# Mutations in a minibinder against a Chloroflexota calcium-binding protein

The target was a calcium-binding protein from Chloroflexota.

Target sequence: MKPIPEDKAREERIGEITADANDIEEIMMGWFAYLDDSIVFPFEAECIEQEQISPLRKGEKVTALELLSEEDSRNDFFVLIEWSGRKMGVPLAQLKPLKVSKETKQAIEDWQYWKARGYEF

Starting binder sequence: DDVLRVLRKDYIVSSRLLDPDDKRRALFVFMDFYREVRRRFRDRDRRGDPEAVLAAAARALAARSPDREGLRIFLALVERILERLRRR

Here is the predicted structure of the unmutated complex.
Amino acid sequence: MKPIPEDKAREERIGEITADANDIEEIMMGWFAYLDDSIVFPFEAECIEQEQISPLRKGEKVTALELLSEEDSRNDFFVLIEWSGRKMGVPLAQLKPLKVSKETKQAIEDWQYWKARGYEF
Amino acid sequence: DDVLRVLRKDYIVSSRLLDPDDKRRALFVFMDFYREVRRRFRDRDRRGDPEAVLAAAARALAARSPDREGLRIFLALVERILERLRRR
Repeated sequence: MKPIPEDKAREERIGEITADANDIEEIMMGWFAYLDDSIVFPFEAECIEQEQISPLRKGEKVTALELLSEEDSRNDFFVLIEWSGRKMGVPLAQLKPLKVSKETKQAIEDWQYWKARGYEF
Repeated sequence: DDVLRVLRKDYIVSSRLLDPDDKRRALFVFMDFYREVRRRFRDRDRRGDPEAVLAAAARALAARSPDREGLRIFLALVERILERLRRR
């Protein structure tokens, strides 16, 4: 499996996100701040990728409620969703936002890009 | 807005004094704190004192945080950060 092509604009934003970071925790904090600052909740989303930890299937529609900050995120970012009247945490990267601001869309796509490039914390 | 950016930077520098396990625990508490502060700025009149907002957020976090040791480590760092802000 090979990484997706480099995107200069996203790499510049990522450079700012991770600037002055010395370790995994500092990189995670940079991303959390960027995502929390840029993503406006709630938003409607569609699952675009199955994940073993998540019950969502491609095409399922959910409402994303908040960015999670729980330790069990396992070096990933999860969002609290509402799905069929239930609340659960799912990976942010599996969700495509629907009808959101350019800033919210950019932030989510930047995170998906990070994951798709195979970058690590 | 600028308060959150300064808070994040000061926290990162201060957290470098922690051992890795303590740093990890404090990180998740700080994420909760950051989110609580943002929520309060969104909901409050901008005339509010930033220090009062931070103190209120810290109290709310202390009342509900499940990781009591992470909270203790985090609050100790936050007090140092607030002291530096007062002197600027």

All structures and outcomes described here were predicted computationally, and none was measured.

## 1. R35N

Carrying R35N, the binder was predicted to attach less firmly than the starting design. In binder helix 2, R35 had formed a salt bridge with target E66 and hydrogen bonds to target S69 and the L67 backbone. The mutant could not be placed reliably. Asparagine, short and neutral, probably lacked the reach and charge for these interactions.

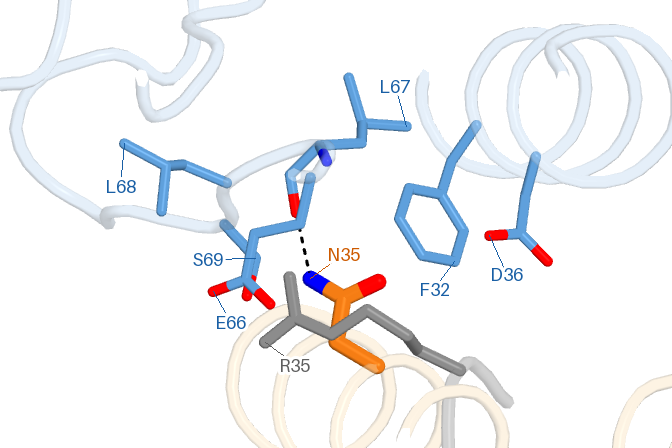
R35N, with the old side chain in gray, the new one in orange, and target residues including E66, L67 and S69 in blue. These views use one predicted model apiece and draw its polar contacts as dashes; the text goes by what most predictions agree on, which may be fewer bonds.

## 2. R8H, M31H and R35K

Next to the starting design, the R8H/M31H/R35K variant bound far worse in the model, and its pose was uncertain. R8, in helix 1, had rested against target M29 and A33, and M31, in helix 2, against target M28, M29, F32 and S69. A polar histidine may have suited that largely hydrophobic patch poorly, but the three effects could not be separated.

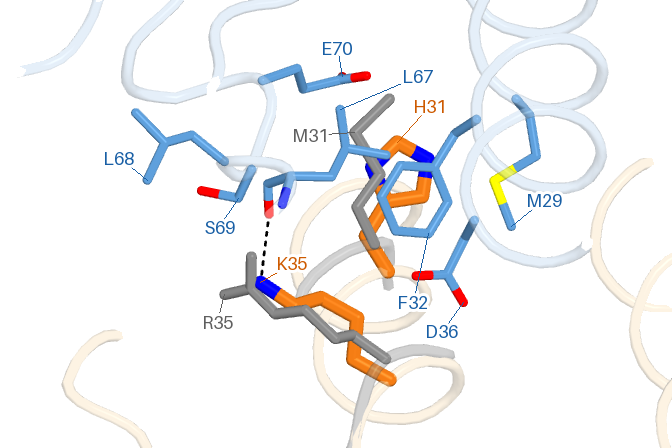
R35K and M31H beside target M29, F32, L67 and S69.

## 3. R8V, K23N and D32Y

According to the prediction, the R8V/K23N/D32Y variant bound far worse than the starting design. In helix 2, K23 had formed salt bridges with target D23 and E26, and D32 had hydrogen-bonded to target S69. No dependable pose emerged. Lost charge at binder position 23, added bulk at 32 and shorter reach at 8 were all possible causes.

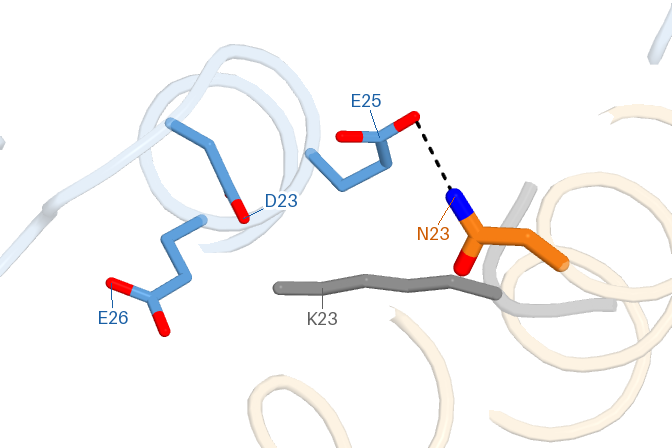
K23N with target D23, E25 and E26.

## 4. K23L, R24L and Y34Q

Introduced together, K23L, R24L and Y34Q were a large setback for predicted binding. The leucines could not replace the salt bridges from binder K23 and R24 to target D23, E25 and E26. Farther along helix 2, Y34 had covered target M29, F32, A33 and D36 and hydrogen-bonded to D37. The new arrangement was uncertain, but losing both charge and aromatic surface was plausibly costly.

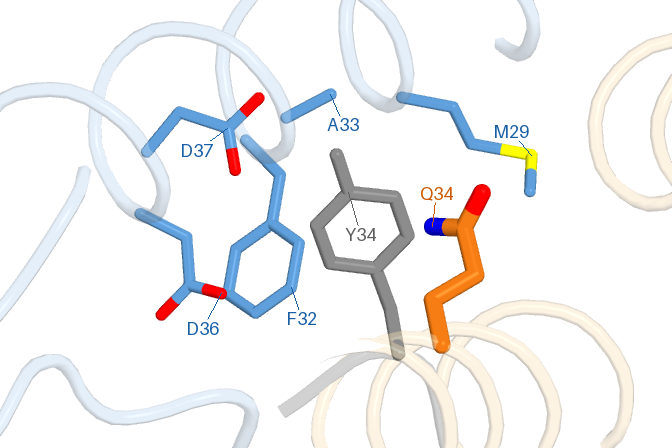
Y34Q among target M29, F32, A33, D36 and D37.

## 5. M31L

For M31L, computed affinity was higher than for the starting design, making this the best design so far. Leucine kept methionine's contacts with target M29 and F32 but gave up M28 and S69. Binder Y11 now reached target M29 and binder R35 reached target F32, while binder Y34 left target D36. The less flexible leucine may have fitted the hydrophobic patch more economically.

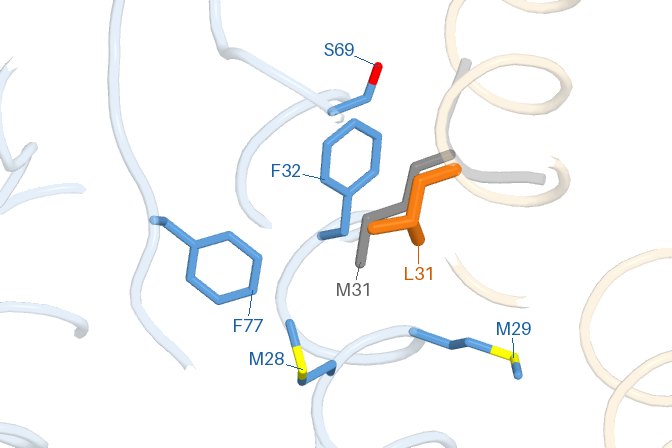
M31L near target M28, M29, F32 and S69.

## 6. R16E

Following R16E, the binder was predicted to bind far more weakly than the M31L design. From helix 1, R16 had formed a salt bridge with target E26 and a hydrogen bond to the target D20 backbone. No reliable complex was obtained. Glutamate could reproduce neither interaction and was probably repelled by this acidic surface.

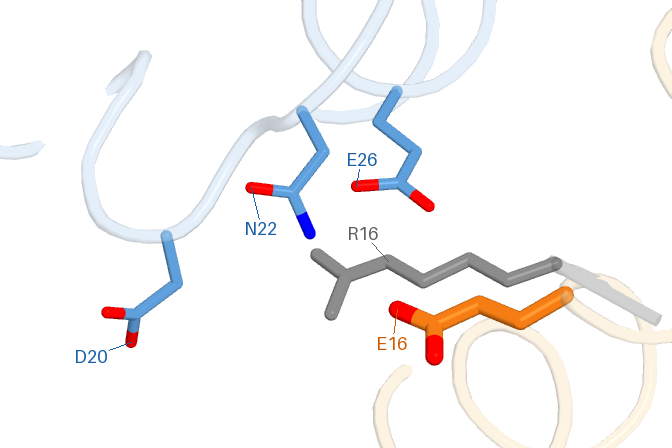
R16E with target D20, N22 and E26.

## 7. L4M

With L4M, the binder was expected to attach more firmly than the best design so far, and the mutation was kept alongside M31L. Neither residue at this helix 1 position made a lasting target contact. Binder Y34 regained its contact with target D36, but how the mutation helped remained unclear.

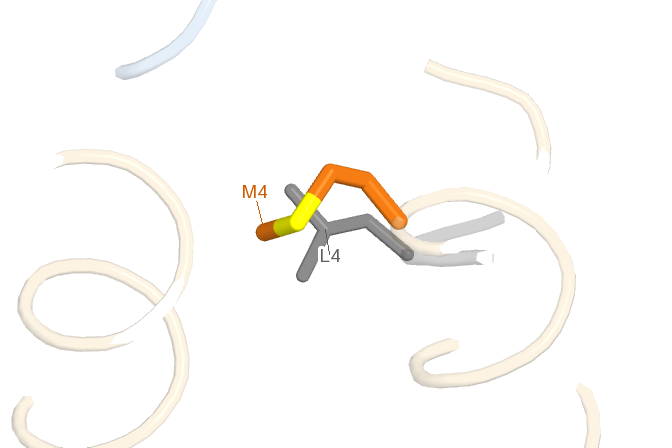
L4M, with no target residue close enough to be drawn.

## 8. F30W

Compared with the best design so far, the F30W variant bound about equally well in the model and was not kept. Both rings lay against target M29 from helix 2. Binder R8 gained a hydrogen bond to the target I17 backbone, and binder L31 exchanged target M29 for S69. The position apparently accepted a larger ring without benefiting from it.

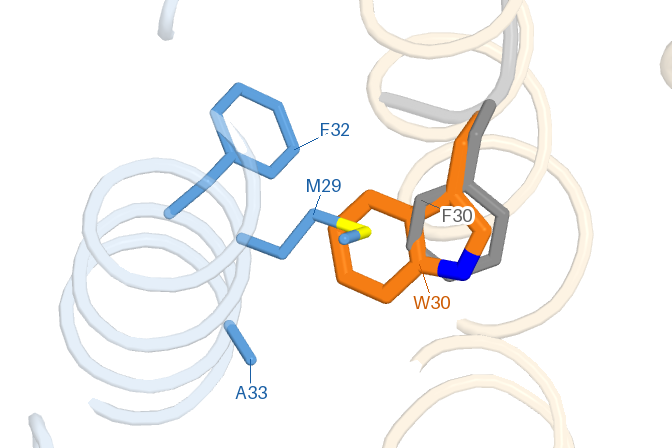
F30W beside target M29, F32 and A33.

## 9. L17G

In the prediction, the L17G variant bound much like the best design so far, which stayed unchanged. Neither residue at this helix 1 position steadily touched the target. Binder Y34, R35 and R38 lost some contacts with target D36 and D37, at no evident cost.

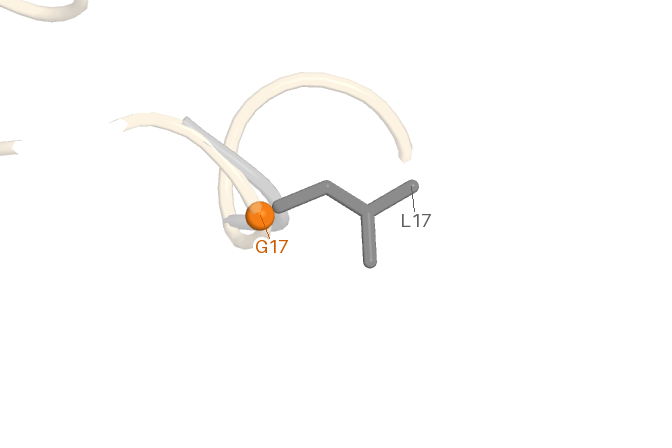
L17G, with no target residue near enough to appear.

## 10. R16W, R24E and Y34F

In this binder, R16W, R24E and Y34F were a major setback for modelled binding, leaving no trustworthy pose. The first two removed the arginines paired with target E26 and E25, and R24E probably added repulsion. Y34F kept the ring but removed the hydroxyl that had bonded to target D37. No single mutation could be blamed.

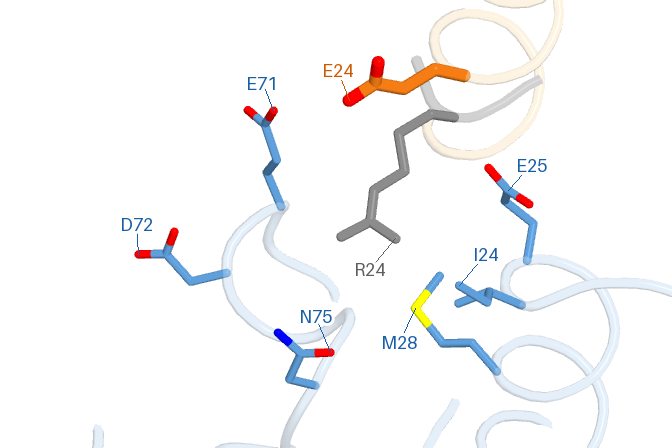
R24E near target E25, E71, D72 and N75.

## 11. D32E, R35W and R38K

Predicted affinity for the D32E/R35W/R38K variant was far lower than for the best design so far. Along helix 2, D32 had only grazed target S69, whereas R35 had paired with target E66, and R38 with target D36 and D37. The new contacts were uncertain. Tryptophan removed a charge and lysine offered fewer hydrogen-bond donors than arginine, so either may have contributed, as may the longer glutamate.

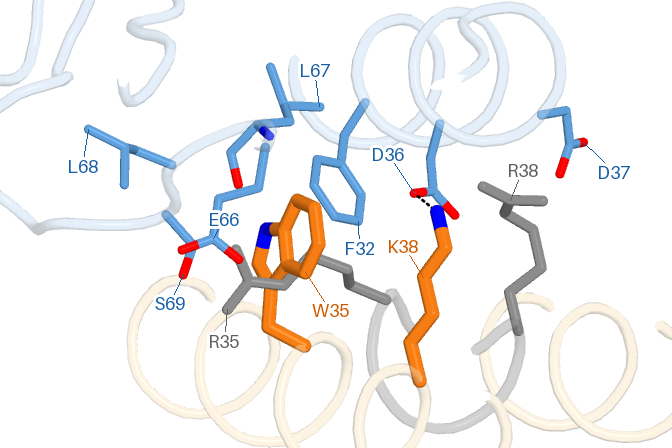
R35W and R38K with target F32, D36, D37 and E66.

## 12. S14A

After S14A, the binder was predicted to bind about as strongly as before, and the mutation was dropped. This helix 1 position had no persistent target contact with or without its hydroxyl. Elsewhere, binder R8 met target G30, and binder R24 lost a hydrogen bond to the target D72 backbone.

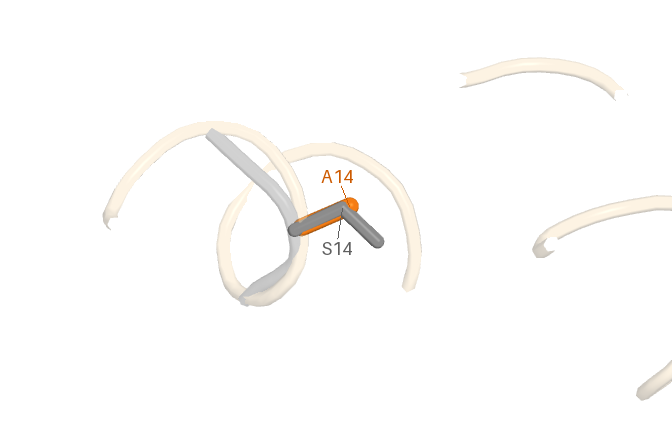
S14A, with no target residue within drawing distance.

## 13. L31Y

Carrying L31Y, the binder was expected to attach far less firmly than the best design so far. Tyrosine kept target F32, lost M29 and reached S69 and F77. Meanwhile, binder L27 and F28 both lost contact with target M28. The large, polar-tipped ring may have disturbed the surrounding hydrophobic fit, consistent with leucine and methionine both serving better here.

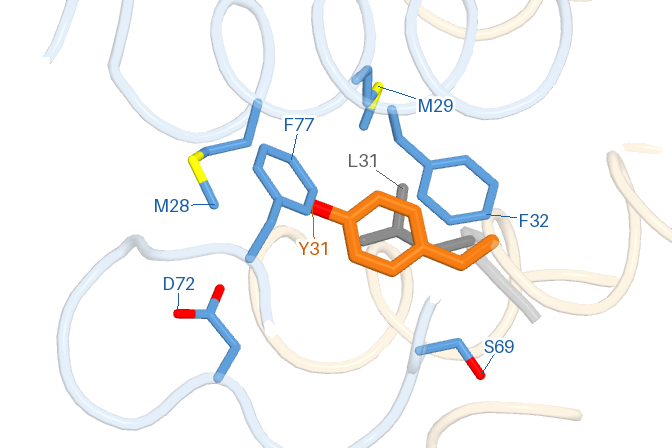
L31Y among target M28, M29, F32, S69 and F77.

## 14. R16T

Next to the best design so far, the R16T variant bound far worse in the model. Threonine made no stable target contact, forfeiting arginine's links to target E26 and the D20 backbone, and binder K23 no longer lay against E26. Because a neutral replacement was also very costly, the R16E result probably reflected the loss of arginine's interactions as well as any repulsion.

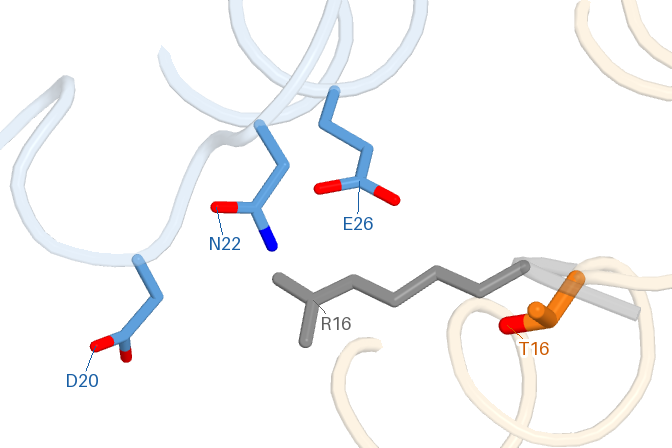
R16T with target D20, N22 and E26.

## 15. R24H, Y34N and R35M

According to the prediction, the R24H/Y34N/R35M variant bound far worse than the best design so far. Binder H24 offered target E25 only a hydrogen bond in place of a salt bridge, and N34 touched only target F32. Binder M35 lay along target F32, L67, L68 and S69 but could not pair with E66. New salt bridges from binder R8 to target D36 and D37 apparently did not make up for the combined losses.

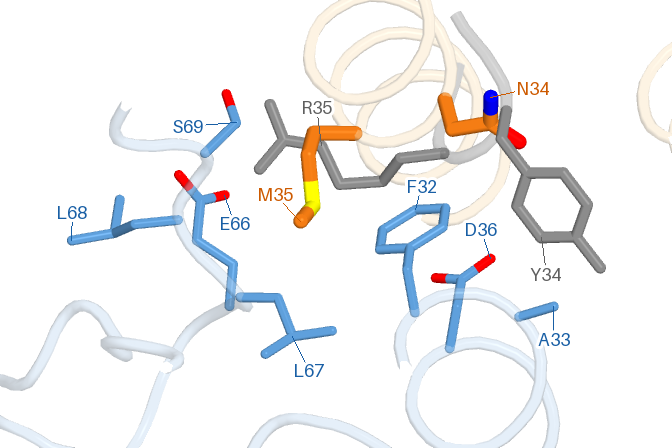
R35M and Y34N beside target F32, D36, E66 and L67.

## 16. R8H, I12L and R35K

Introduced together, R8H, I12L and R35K improved predicted binding over the best design so far, and all were carried forward. In helix 1, H8 settled against target M29, which R8 had by then only brushed, while L12 kept isoleucine's contact with target E26 but lost M29. K35 preserved the salt bridge to target E66 and the hydrogen bond to the L67 backbone, suggesting that it had the length and charge asparagine lacked.

The gain could not be assigned to one mutation. R8H and R35K had also appeared in design 2, which cast suspicion on M31H there, although the backgrounds differed.

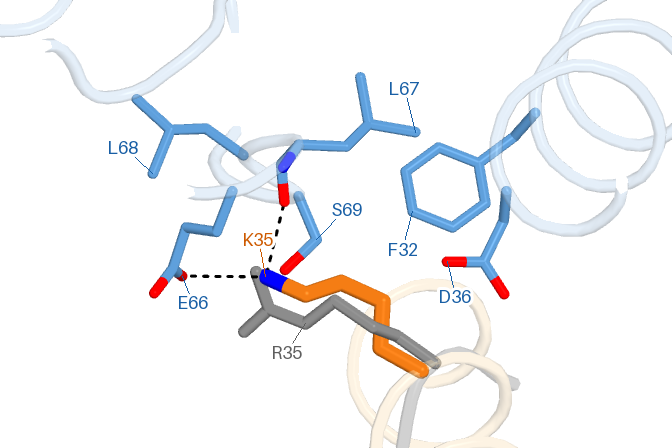
R35K with target F32, E66 and L67.

## 17. D45E, E51D and R80E

Computed affinity for the D45E/E51D/R80E variant was similar to that of the best design so far, and it was not retained. The positions lay in a loop, helix 3 and helix 4, respectively, and none engaged the target before or after. That probably explained why even a charge reversal was tolerated.

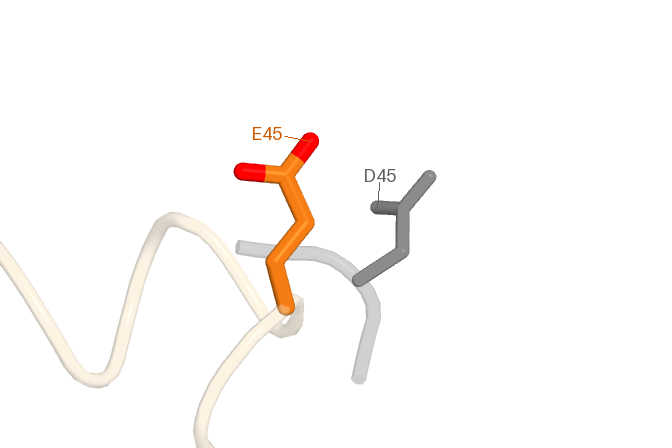
D45E, with the old binder laid onto the new pose and no target residue close enough to be drawn.

## 18. K9G, R16Y and R24Y

Following K9G, R16Y and R24Y, modelled binding was far weaker than for the best design so far. Binder K9, in helix 1, had formed a salt bridge with target D20, R16 with target E26, and R24 with target E25 and E71. G9 and Y16 made no lasting target contact, and Y24 merely leaned on E25. Removing three positive charges from opposite an acidic surface was the likely cause.

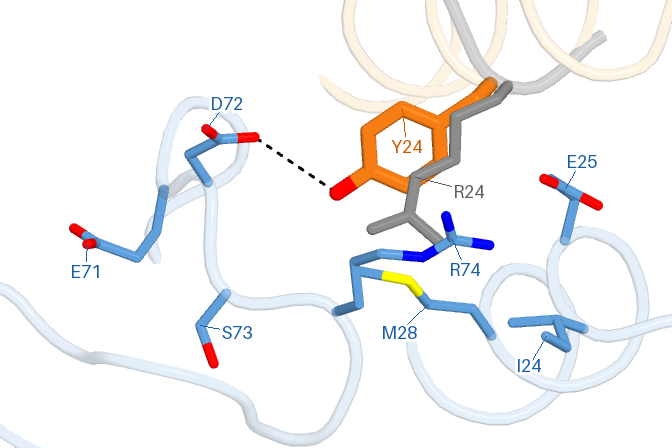
R24Y near target E25, M28, E71 and D72.

## 19. L7V, F41L and A55R

With L7V, F41L and A55R, the binder was predicted to attach more firmly than the best design so far, and all three were kept. These positions, in helices 1, 2 and 3, made no sustained target contact in either form. Binder L12 gained target M29, and binder L31 traded M29 for target S69. These shifts did not clearly explain the improvement.

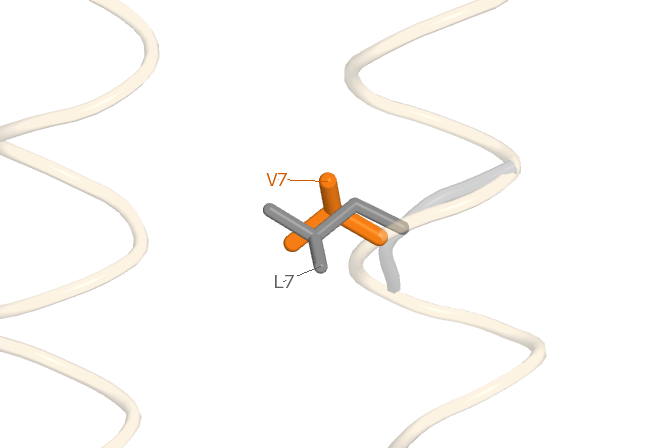
L7V, with no target residue near enough to be shown.

## The best design and what the predictions favored

Design 19 was the best overall, combining L4M, L7V, R8H, I12L, M31L, R35K, F41L and A55R. It was predicted to bind far better than the starting design, with a confidently modelled interface.

Final binder sequence: DDVMRVVHKDYLVSSRLLDPDDKRRALFVFLDFYKEVRRRLRDRDRRGDPEAVLRAAARALAARSPDREGLRIFLALVERILERLRRR

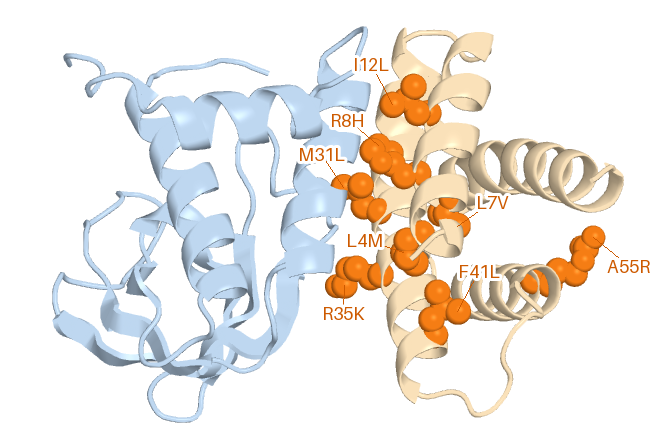
The whole final complex, with the target in pale blue, the binder in pale orange and side chains that differ from the start as orange spheres.

The predictions favored a hydrophobic center bordered by long, positively charged side chains, all on binder helices 1 and 2. In the center, binder L27, F28, F30, L31 and Y34 covered target M28, M29 and F32, with binder H8, Y11 and L12 also meeting M29. Position 31 did best with leucine, while position 30 accepted either phenylalanine or tryptophan. Y34 supplied both a ring and a hydrogen bond to target D37, although it was never changed alone.

At the acidic border, the clearest preferences were for arginine at binder position 16, facing target D20 and E26, and arginine or lysine at 35, facing target E66. Binder K9, K23, R24 and R38 also paired with target carboxylates, but the evidence for keeping them came only from combined mutations.

The predictions argued against shortening, neutralizing or reversing these basic side chains, and against a bulky polar ring at position 31. Mutations outside the contact surface were neutral or helpful, for reasons the contacts left largely unexplained.